Side-chain substitutions in a minibinder directed at a YCII-related domain-containing protein

The starting design was a 77-residue minibinder, modelled with two helices lying against a YCII-related domain-containing protein from Bacillota. All structures and binding outcomes described here came from computation, and none was measured.

Target sequence, possibly a single domain of the protein: MNEQKMLYARTDYKLDEREVTEEEAMASMTYLQQLANERYLLAGVFGNMETEEVDGAMILFEAEDLAEAQRISDEDPIIKGGFYRYELKCWNLMVFPTNDKQ

Starting binder sequence: KSSLELARAFYALVRKYGEQNRQYLKNQVALTKALYPGNKVLIRHAESLLEAHERGQRFMERVLRRRIRRKEAAEAQ

The two are predicted to dock like this:
């Protein structure tokens, strides 16, 4: 019997005032890109072109269960380094573009 | 490595991965058009992902160039 993977939405929140260093940002980006090469994973940042500042991040990714999703998130250098905390929720897709003909 | 060297390295990494991902998304648009030419919504979905990546890439490059310029100015004083 095949196990179905779930989609998890991780939303990152700053822990206080510490800024992520470039070194940890690079490590996190490398980590996430490696995962994205092996599993469905989309990662992006919130931000506004007018302020030119990053205002958060969201990562949508597949995992077997919540425990795996937590492990994947905890191993991210920006989480492991204590720069961010995250909320993690199972994301159940309800609406998708479907159009057989126009 | 100095703060400026690290900022430049991060910018280079963002550009490297950005170009790889952009090319992948361009290929996905072309593939969707070839396989499902009459499905306008599916094609638009693929195009929307490419456009979202291109916008995100421009945003991040602008953020990082500004950070680099600020660090350069600080070292010049």
């Amino acid at each position: 019997m095949n196990e179905q993977k779930m989609l998890y939405a991780r939303t990152d929140y700053k822990l206080d005032e510490r800024e992520v260093t470039e070194e940890e940002a690079m490590a996190s980006m490398t980590y996430l890109q490696q995962l994205a090469n092996e599993r469905y994973l989309l990662a992006g940042v919130f931000g506004n072109m007018e302020t030119e500042e990053v205002d958060g991040a969201m990562i949508l990714f597949e995992a077997e269960d919540l425990a795996e999703a937590q492990r994947i998130s905890d191993e991210d250098p920006i989480i492991k380094g204590g720069f961010y905390r995250y909320e993690l929720k199972c994301w159940n897709l309800m609406v998708f573009p479907t159009n057989d003909k126009q | 490595k100095s703060s400026l060297e690290l900022a430049r390295a991060f910018y280079a990494l963002v550009r490297k991965y950005g170009e790889q991902n952009r090319q992948y998304l361009k290929n996905q648009v072309a593939l969707t058009k070839a396989l499902y030419p009459g499905n306008k919504v599916l094609i638009r979905h693929a195009e929307s992902l490419l456009e979202a990546h291109e916008r995100g890439q421009r945003f991040m490059e602008r953020v990082l160039r500004r950070r680099i310029r600020r660090k350069e100015a600080a070292e010049a004083q």

The binder's first helix ran along a target helix, with Phe10, Leu13, Val14 and Tyr17 covering a face that extended from target Glu22 through Met26 and Met29 to Gln33. On the second helix, binder Phe59 lay across target strand and loop residues between Val45 and Val54, while binder Arg62 and Arg66 formed salt bridges with target Glu52. Binder Asn39, Val41 and His45 met the target loop bearing Pro97 and Asn99. Each round modified the best design so far, termed the reference.

Round 1. Tyr17→Met replaced a first-helix ring that rested against target Met29 and Gln33. Predicted binding was unchanged, and the starting design remained the reference. Met17 kept both partners, while binder Phe10 reached target Met29 and binder Val41 reached target Thr98. A flexible nonpolar chain apparently could stand in for the ring.

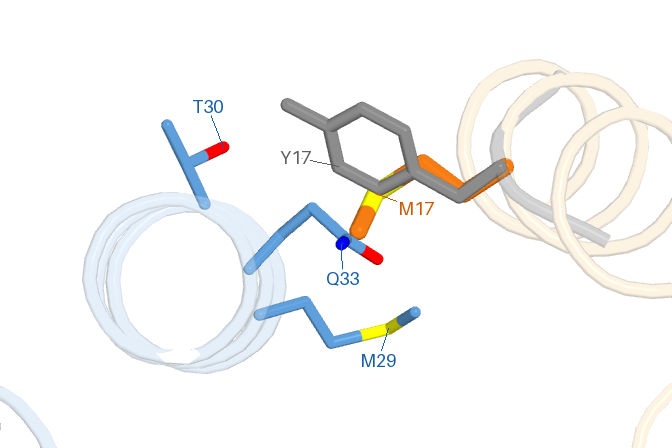
Tyr17→Met beside target Met29, Thr30 and Gln33, with the old side chain in gray, the new one in orange and target residues in blue. Here and below, any dashes link polar atoms that lie close in one sampled model; the discussion ignores those that don't recur across predictions.

Round 2. Tyr17→Asn was combined with Gly38→Tyr in the loop and His45→Trp and Met60→Leu in the second helix. Tyr17 had contacted target Met29 and Gln33, Gly38 had grazed target Asp100 and Gln102, His45 had met target Pro97, and Met60 had covered target Val45 and Val54. Predicted binding was reduced, and the set was discarded. Asn17 retained only Met29, Tyr38 found no lasting partner, Trp45 stayed on Pro97, and Leu60 scarcely reached Val54. Although binder Phe10 gained target Met29, thinner packing at positions 17 and 60 may have outweighed it.

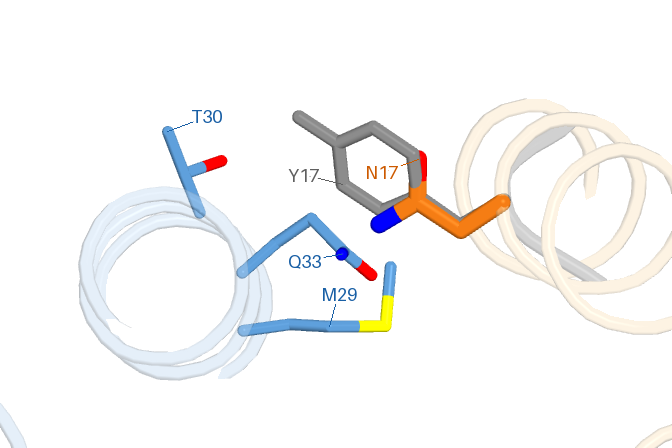
Tyr17→Asn with target Met29, Thr30 and Gln33.

Round 3. Lys71→His altered a residue late in the second helix that formed a salt bridge with target Glu22. The substitution left predicted binding unchanged and was not adopted. His71 only brushed Glu22, and binder Met60 lost contact with target Val45, suggesting that neither interaction contributed much.

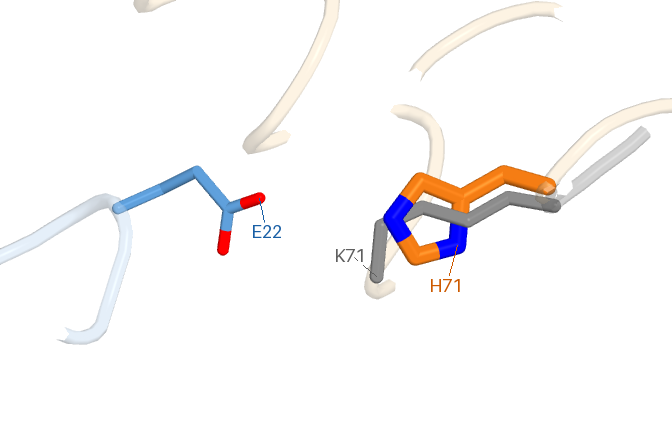
Lys71→His with target Glu22.

Round 4. Leu13→Phe in the first helix accompanied Lys40→Gln and Phe59→Tyr in the second. Leu13 had rested on target Met26, Lys40 had skimmed target Gln102, and Phe59 had contacted target Val45, Gly47, Asn48, Met49, Glu52, Glu53 and Val54. Predicted binding was much weaker, so the reference stood. The variant could not be placed reliably on the target, leaving its contacts unknown. Burying a hydroxyl at the closely surrounded position 59 could have been costly, but that substitution was not tested alone.

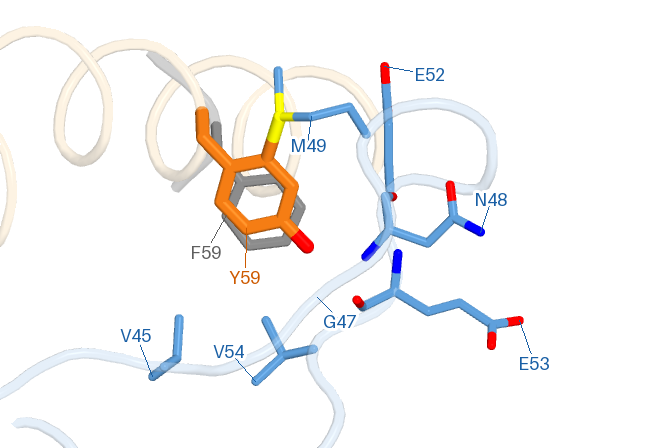
Phe59→Tyr with target Val45, Gly47, Asn48, Met49, Glu52, Glu53 and Val54.

Round 5. Ala9→Glu and Asn27→Gly were made in the first helix, and Arg66→Lys in the second. Ala9 had touched target Met26, Asn27 had no regular partner, and Arg66 had packed and paired with target Glu52. Predicted binding was improved, and this variant became the reference. Glu9 stayed against Met26 and Gly27 remained out of contact, while Lys66 formed a hydrogen bond to the backbone of target Thr51 and a salt bridge with target Glu53. Binder His45 and Met60 lost target Pro97 and Val45, respectively. Since binder Arg62 already paired with Glu52, engaging a second carboxylate may have helped, although the three effects could not be separated.

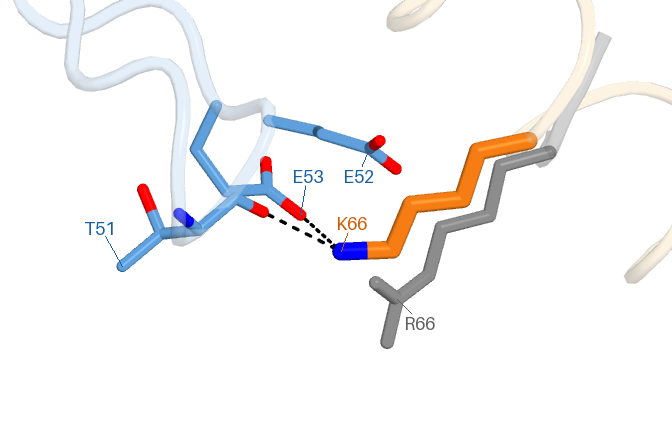
Arg66→Lys with target Thr51, Glu52 and Glu53.

Round 6. Leu13→Phe was joined by Tyr36→Phe and Asn39→Asp in the loop and Gln57→Asn in the second helix. Leu13 had contacted target Met26 and Asn39 target Asn99, whereas the other two had no persistent partners. The combination was predicted to boost binding and was carried forward. Phe13 spanned target Met26 and Met29, Asp39 hydrogen-bonded to Asn99, and Phe36 and Asn57 stayed off the interface. Binder Val63 gained target Glu53, but binder Ala7 left target Glu22 and binder Asn21 lost its hydrogen bond to target Gln33. Aromatic rings pack well against methionine, so Phe13 plausibly contributed, as may the new loop hydrogen bond. Phe13 alone was therefore unlikely to explain round 4.

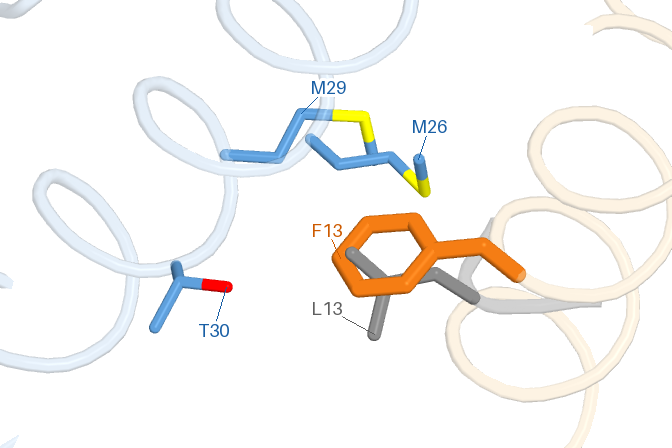
Leu13→Phe with target Met26, Met29 and Thr30.

Round 7. Ser3→Leu, Phe13→Val and Asp39→Thr changed, respectively, an early first-helix residue with no stable contact, the ring on target Met26 and Met29, and the hydrogen-bond partner of target Asn99. Predicted binding was greatly reduced, and none was kept. No dependable bound arrangement emerged. Valine is short and less suited to helices, and it may have failed to cover the two methionines, though the other substitutions could also have mattered.

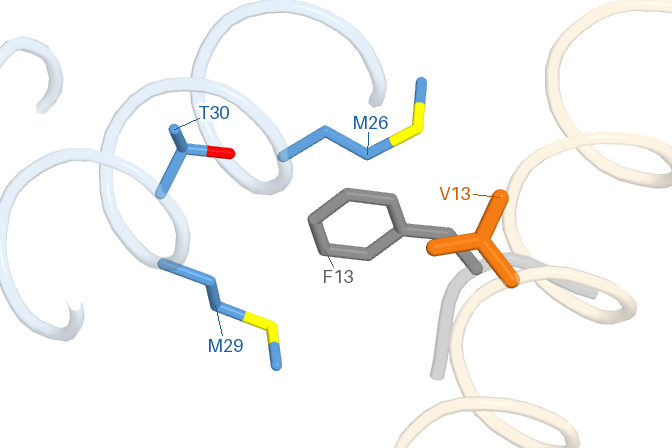
Phe13→Val with target Met26, Met29 and Thr30, the variant superposed on the reference pose.

Round 8. Phe10→Val and Phe13→Ile were introduced with Arg69→Trp in the second helix. Phe10 had lain against target Glu22, Ala25 and Met26, Phe13 had covered target Met26 and Met29, and Arg69 had only grazed target Glu52. Together they were predicted to impair binding severely, and the reference was retained. The position of the variant on the target was uncertain. Exchanging both rings for smaller, β-branched side chains probably removed much of the packing between the helices of the two proteins.

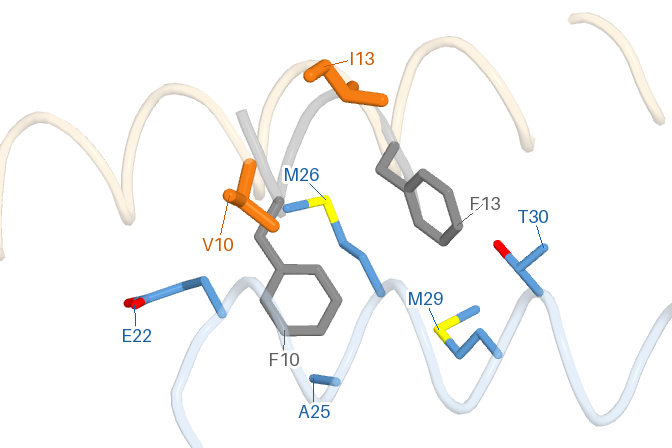
Phe10→Val and Phe13→Ile with target Glu22, Ala25, Met26, Met29 and Thr30, the variant superposed on the reference pose.

Round 9. Phe10→Tyr and Asn21→Ala in the first helix were paired with Leu49→Phe and Val63→Leu in the second. Phe10 had contacted target Glu22, Ala25 and Met26, Asn21 had lightly touched target Gln33, Leu49 had no consistent partner, and Val63 had rested on target Glu52 and Glu53. Predicted binding was far weaker, and the variant was set aside. The binder shifted, placing Tyr10 on target Met26 and Met29, Ala21 just within reach of target Ala36, and Phe49 on target Leu7, Tyr40 and Leu42. Leu63 hardly met Glu52, binder Arg62 lost its packing and salt bridge there, and binder Lys66 lost its bond to target Thr51. Added bulk may have displaced the binder, with the new patch failing to compensate.

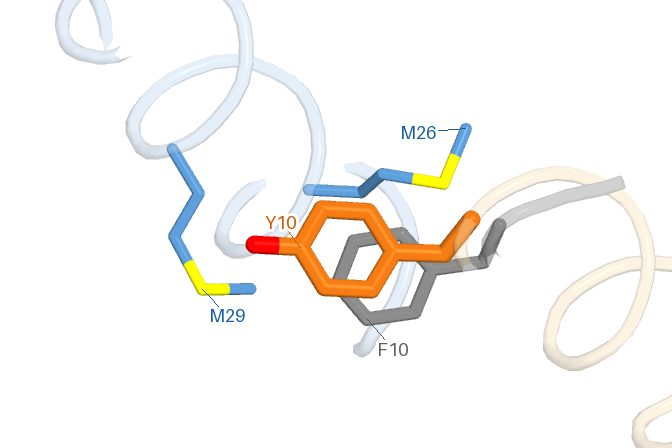
Phe10→Tyr with target Met26 and Met29, the reference binder superposed on the variant's pose.

Round 10. Tyr17→Met was made in the current reference, where the tyrosine still lay against target Met29 and Gln33. Predicted binding was stronger, and Met17 was carried forward. It kept both contacts, and binder Asn21 regained its hydrogen bond to Gln33. That bond was already present when the same substitution made no difference in round 1, so the benefit here may have come from a slimmer side chain allowing it to re-form.

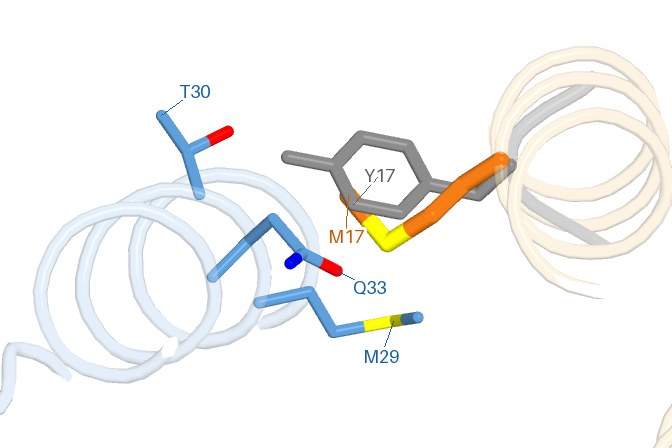
Tyr17→Met with target Met29, Thr30 and Gln33.

Round 11. Phe10→Leu and Phe13→Gln were combined with Met60→Ser and Arg70→Leu in the second helix. The two rings had together covered target Glu22, Ala25, Met26 and Met29, Met60 had touched target Val54, and Arg70 had formed a salt bridge with target Glu53. Predicted binding was sharply reduced, and the reference stayed in place. No reliable complex was obtained. Nonpolar surface had been trimmed at both main contact patches and a complementary charge removed, any of which could have contributed.

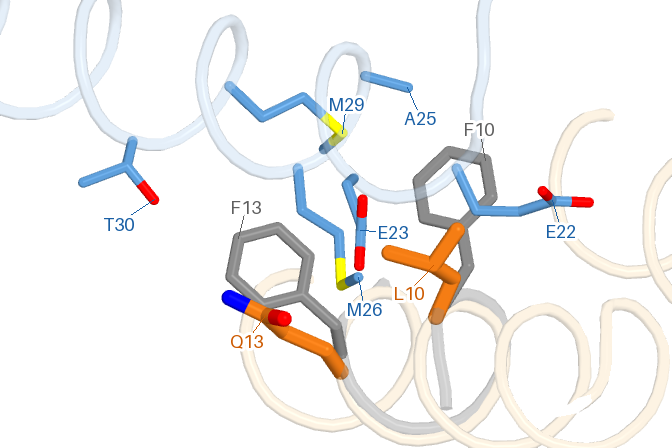
Phe10→Leu and Phe13→Gln with target residues including Glu22, Ala25, Met26 and Met29, the variant superposed on the reference pose.

Round 12. Ser48→Val changed a second-helix residue that had no sustained contact with the target. Predicted binding was unchanged, and serine was retained. Val48 likewise found no partner, which probably explained the lack of effect.

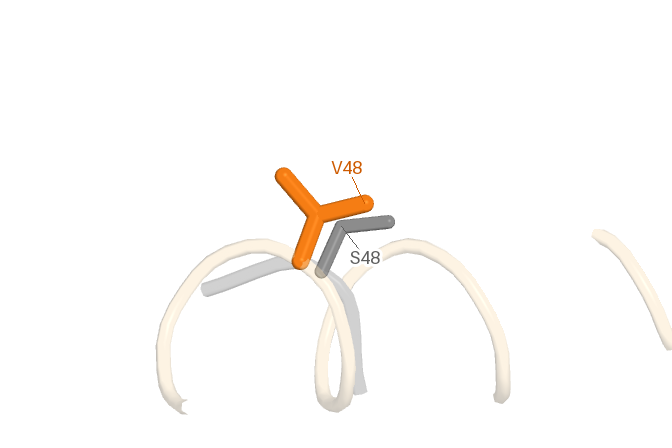
Ser48→Val, with no target residue near enough to be drawn.

Round 13. Arg62→Lys exchanged a second-helix residue that lay against target Met49 and Glu52 and formed a salt bridge with the latter. With predicted binding unchanged, the reference kept its arginine. Lys62 preserved both packing contacts without the salt bridge, suggesting that this particular ion pair was dispensable.

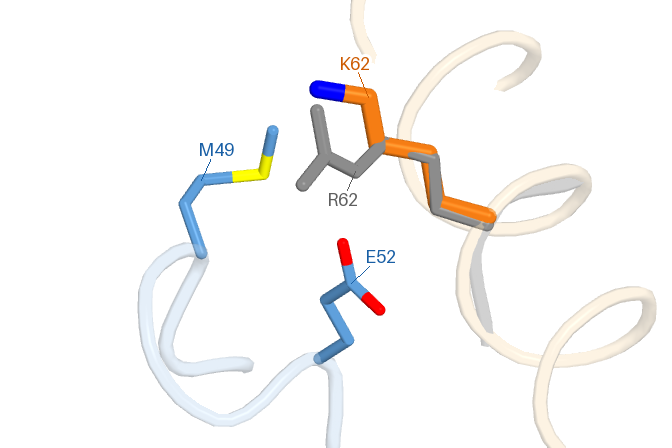
Arg62→Lys with target Met49 and Glu52.

Round 14. Phe13→Leu restored the starting residue in place of the ring on target Met26 and Met29. The reversion was predicted to diminish binding and was not kept. Leu13 reached only Met26, binder Phe10 lost Met29, and binder Leu6 lost target Glu22, which binder Ala7 now touched. This single substitution isolated a contribution from Phe13, probably arising because the ring bridged both methionines and supported neighboring packing.

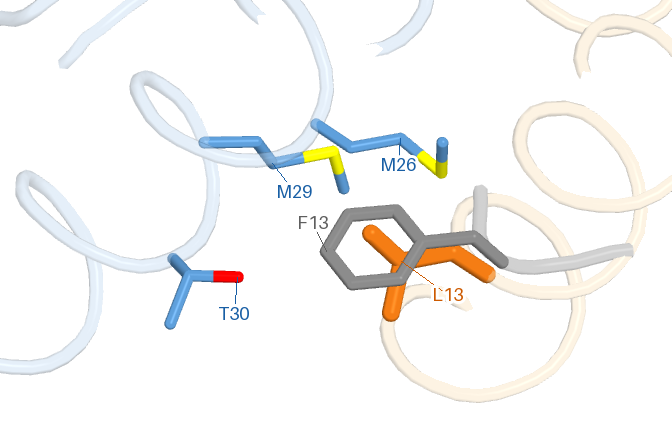
Phe13→Leu with target Met26, Met29 and Thr30.

Round 15. Leu6→Thr, Met17→Thr and Asn21→Gln in the first helix accompanied Lys66→Asn in the second. Leu6 had contacted target Glu22 and Glu23, Met17 had covered target Met29 and Gln33, Asn21 had hydrogen-bonded to Gln33, and Lys66 had engaged target Thr51 and Glu53. Predicted binding was much weaker, and the set was rejected. The binder moved, with Thr6 keeping only Glu22, Thr17 and Gln21 making only glancing contacts, and Asn66 hydrogen-bonding to target Glu52. Binder Glu9 lost target Met26, and binder Val63 and Arg70 both lost Glu53. The shorter threonines and the missing positive charge may have loosened both helices from the target.

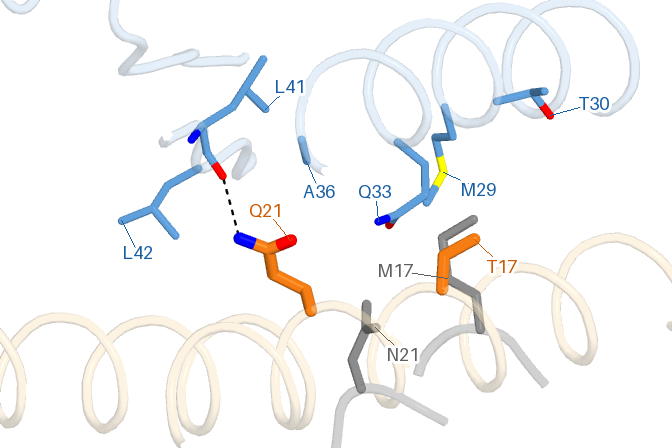
Met17→Thr and Asn21→Gln with target Met29, Thr30, Gln33, Ala36, Leu41 and Leu42.

Round 16. Leu6→Phe, Glu9→Arg, Phe10→Leu and Lys66→Arg were made together. Leu6 had touched target Glu22 and Glu23, Glu9 target Met26, and Phe10 target Glu22, Ala25, Met26 and Met29, while Lys66 had engaged target Thr51 and Glu53. The combination was predicted to impair binding greatly and was not adopted. The variant had no well-defined placement, so contacts could not explain the result. Loss of the Phe10 ring, shared with rounds 8 and 11, was one plausible cause.

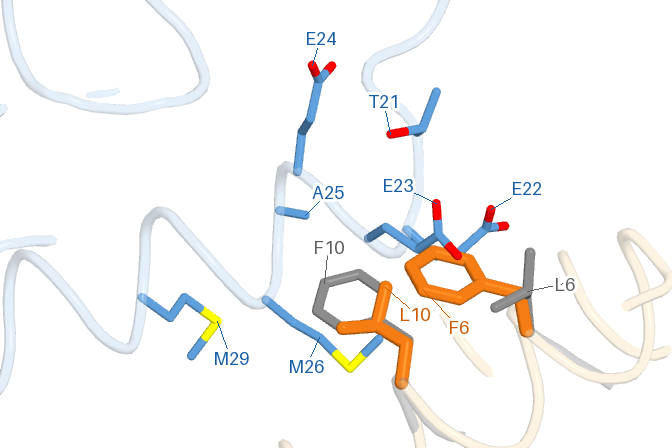
Phe10→Leu and Leu6→Phe with target Thr21 through Met26 and Met29, the variant superposed on the reference pose.

The best design was the one from round 10, carrying Ala9→Glu, Leu13→Phe, Tyr17→Met, Asn27→Gly, Tyr36→Phe, Asn39→Asp, Gln57→Asn and Arg66→Lys. Its predicted binding was far stronger than that of the starting design, and its interface was modelled with confidence.

Final binder sequence: KSSLELAREFYAFVRKMGEQNRQYLKGQVALTKALFPGDKVLIRHAESLLEAHERGNRFMERVLRKRIRRKEAAEAQ

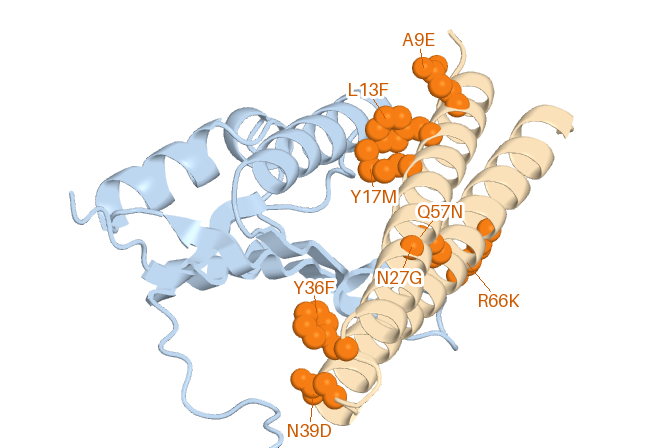
The final complex, with the target in pale blue, the binder in pale orange and side chains that differ from the start as orange spheres.

The predictions favored large nonpolar side chains over target Met26 and Met29, supplied by binder Phe10, Phe13 and Met17 and flanked by Leu6 and Val14. Single substitutions supported phenylalanine over leucine at position 13 and, in the later background only, methionine over tyrosine at position 17, where it came with a hydrogen bond from binder Asn21 to target Gln33. On the target strands, the favored designs kept binder Phe59, Met60 and Val63 for packing and offered Lys66 and Arg70 to the acidic target Glu53. Binder Asp39 and Val41 provided a hydrogen bond and packing at the target's Pro97 to Asn99 loop.

The predictions disfavored combinations that put smaller or more polar residues at binder positions 10, 13 or 60, short polar residues at 17, or tyrosine at 10 or 59, although positions 10, 59 and 60 were never varied alone. They were largely indifferent to the salt bridges from binder positions 62 and 71, and to a valine at position 48, away from the interface.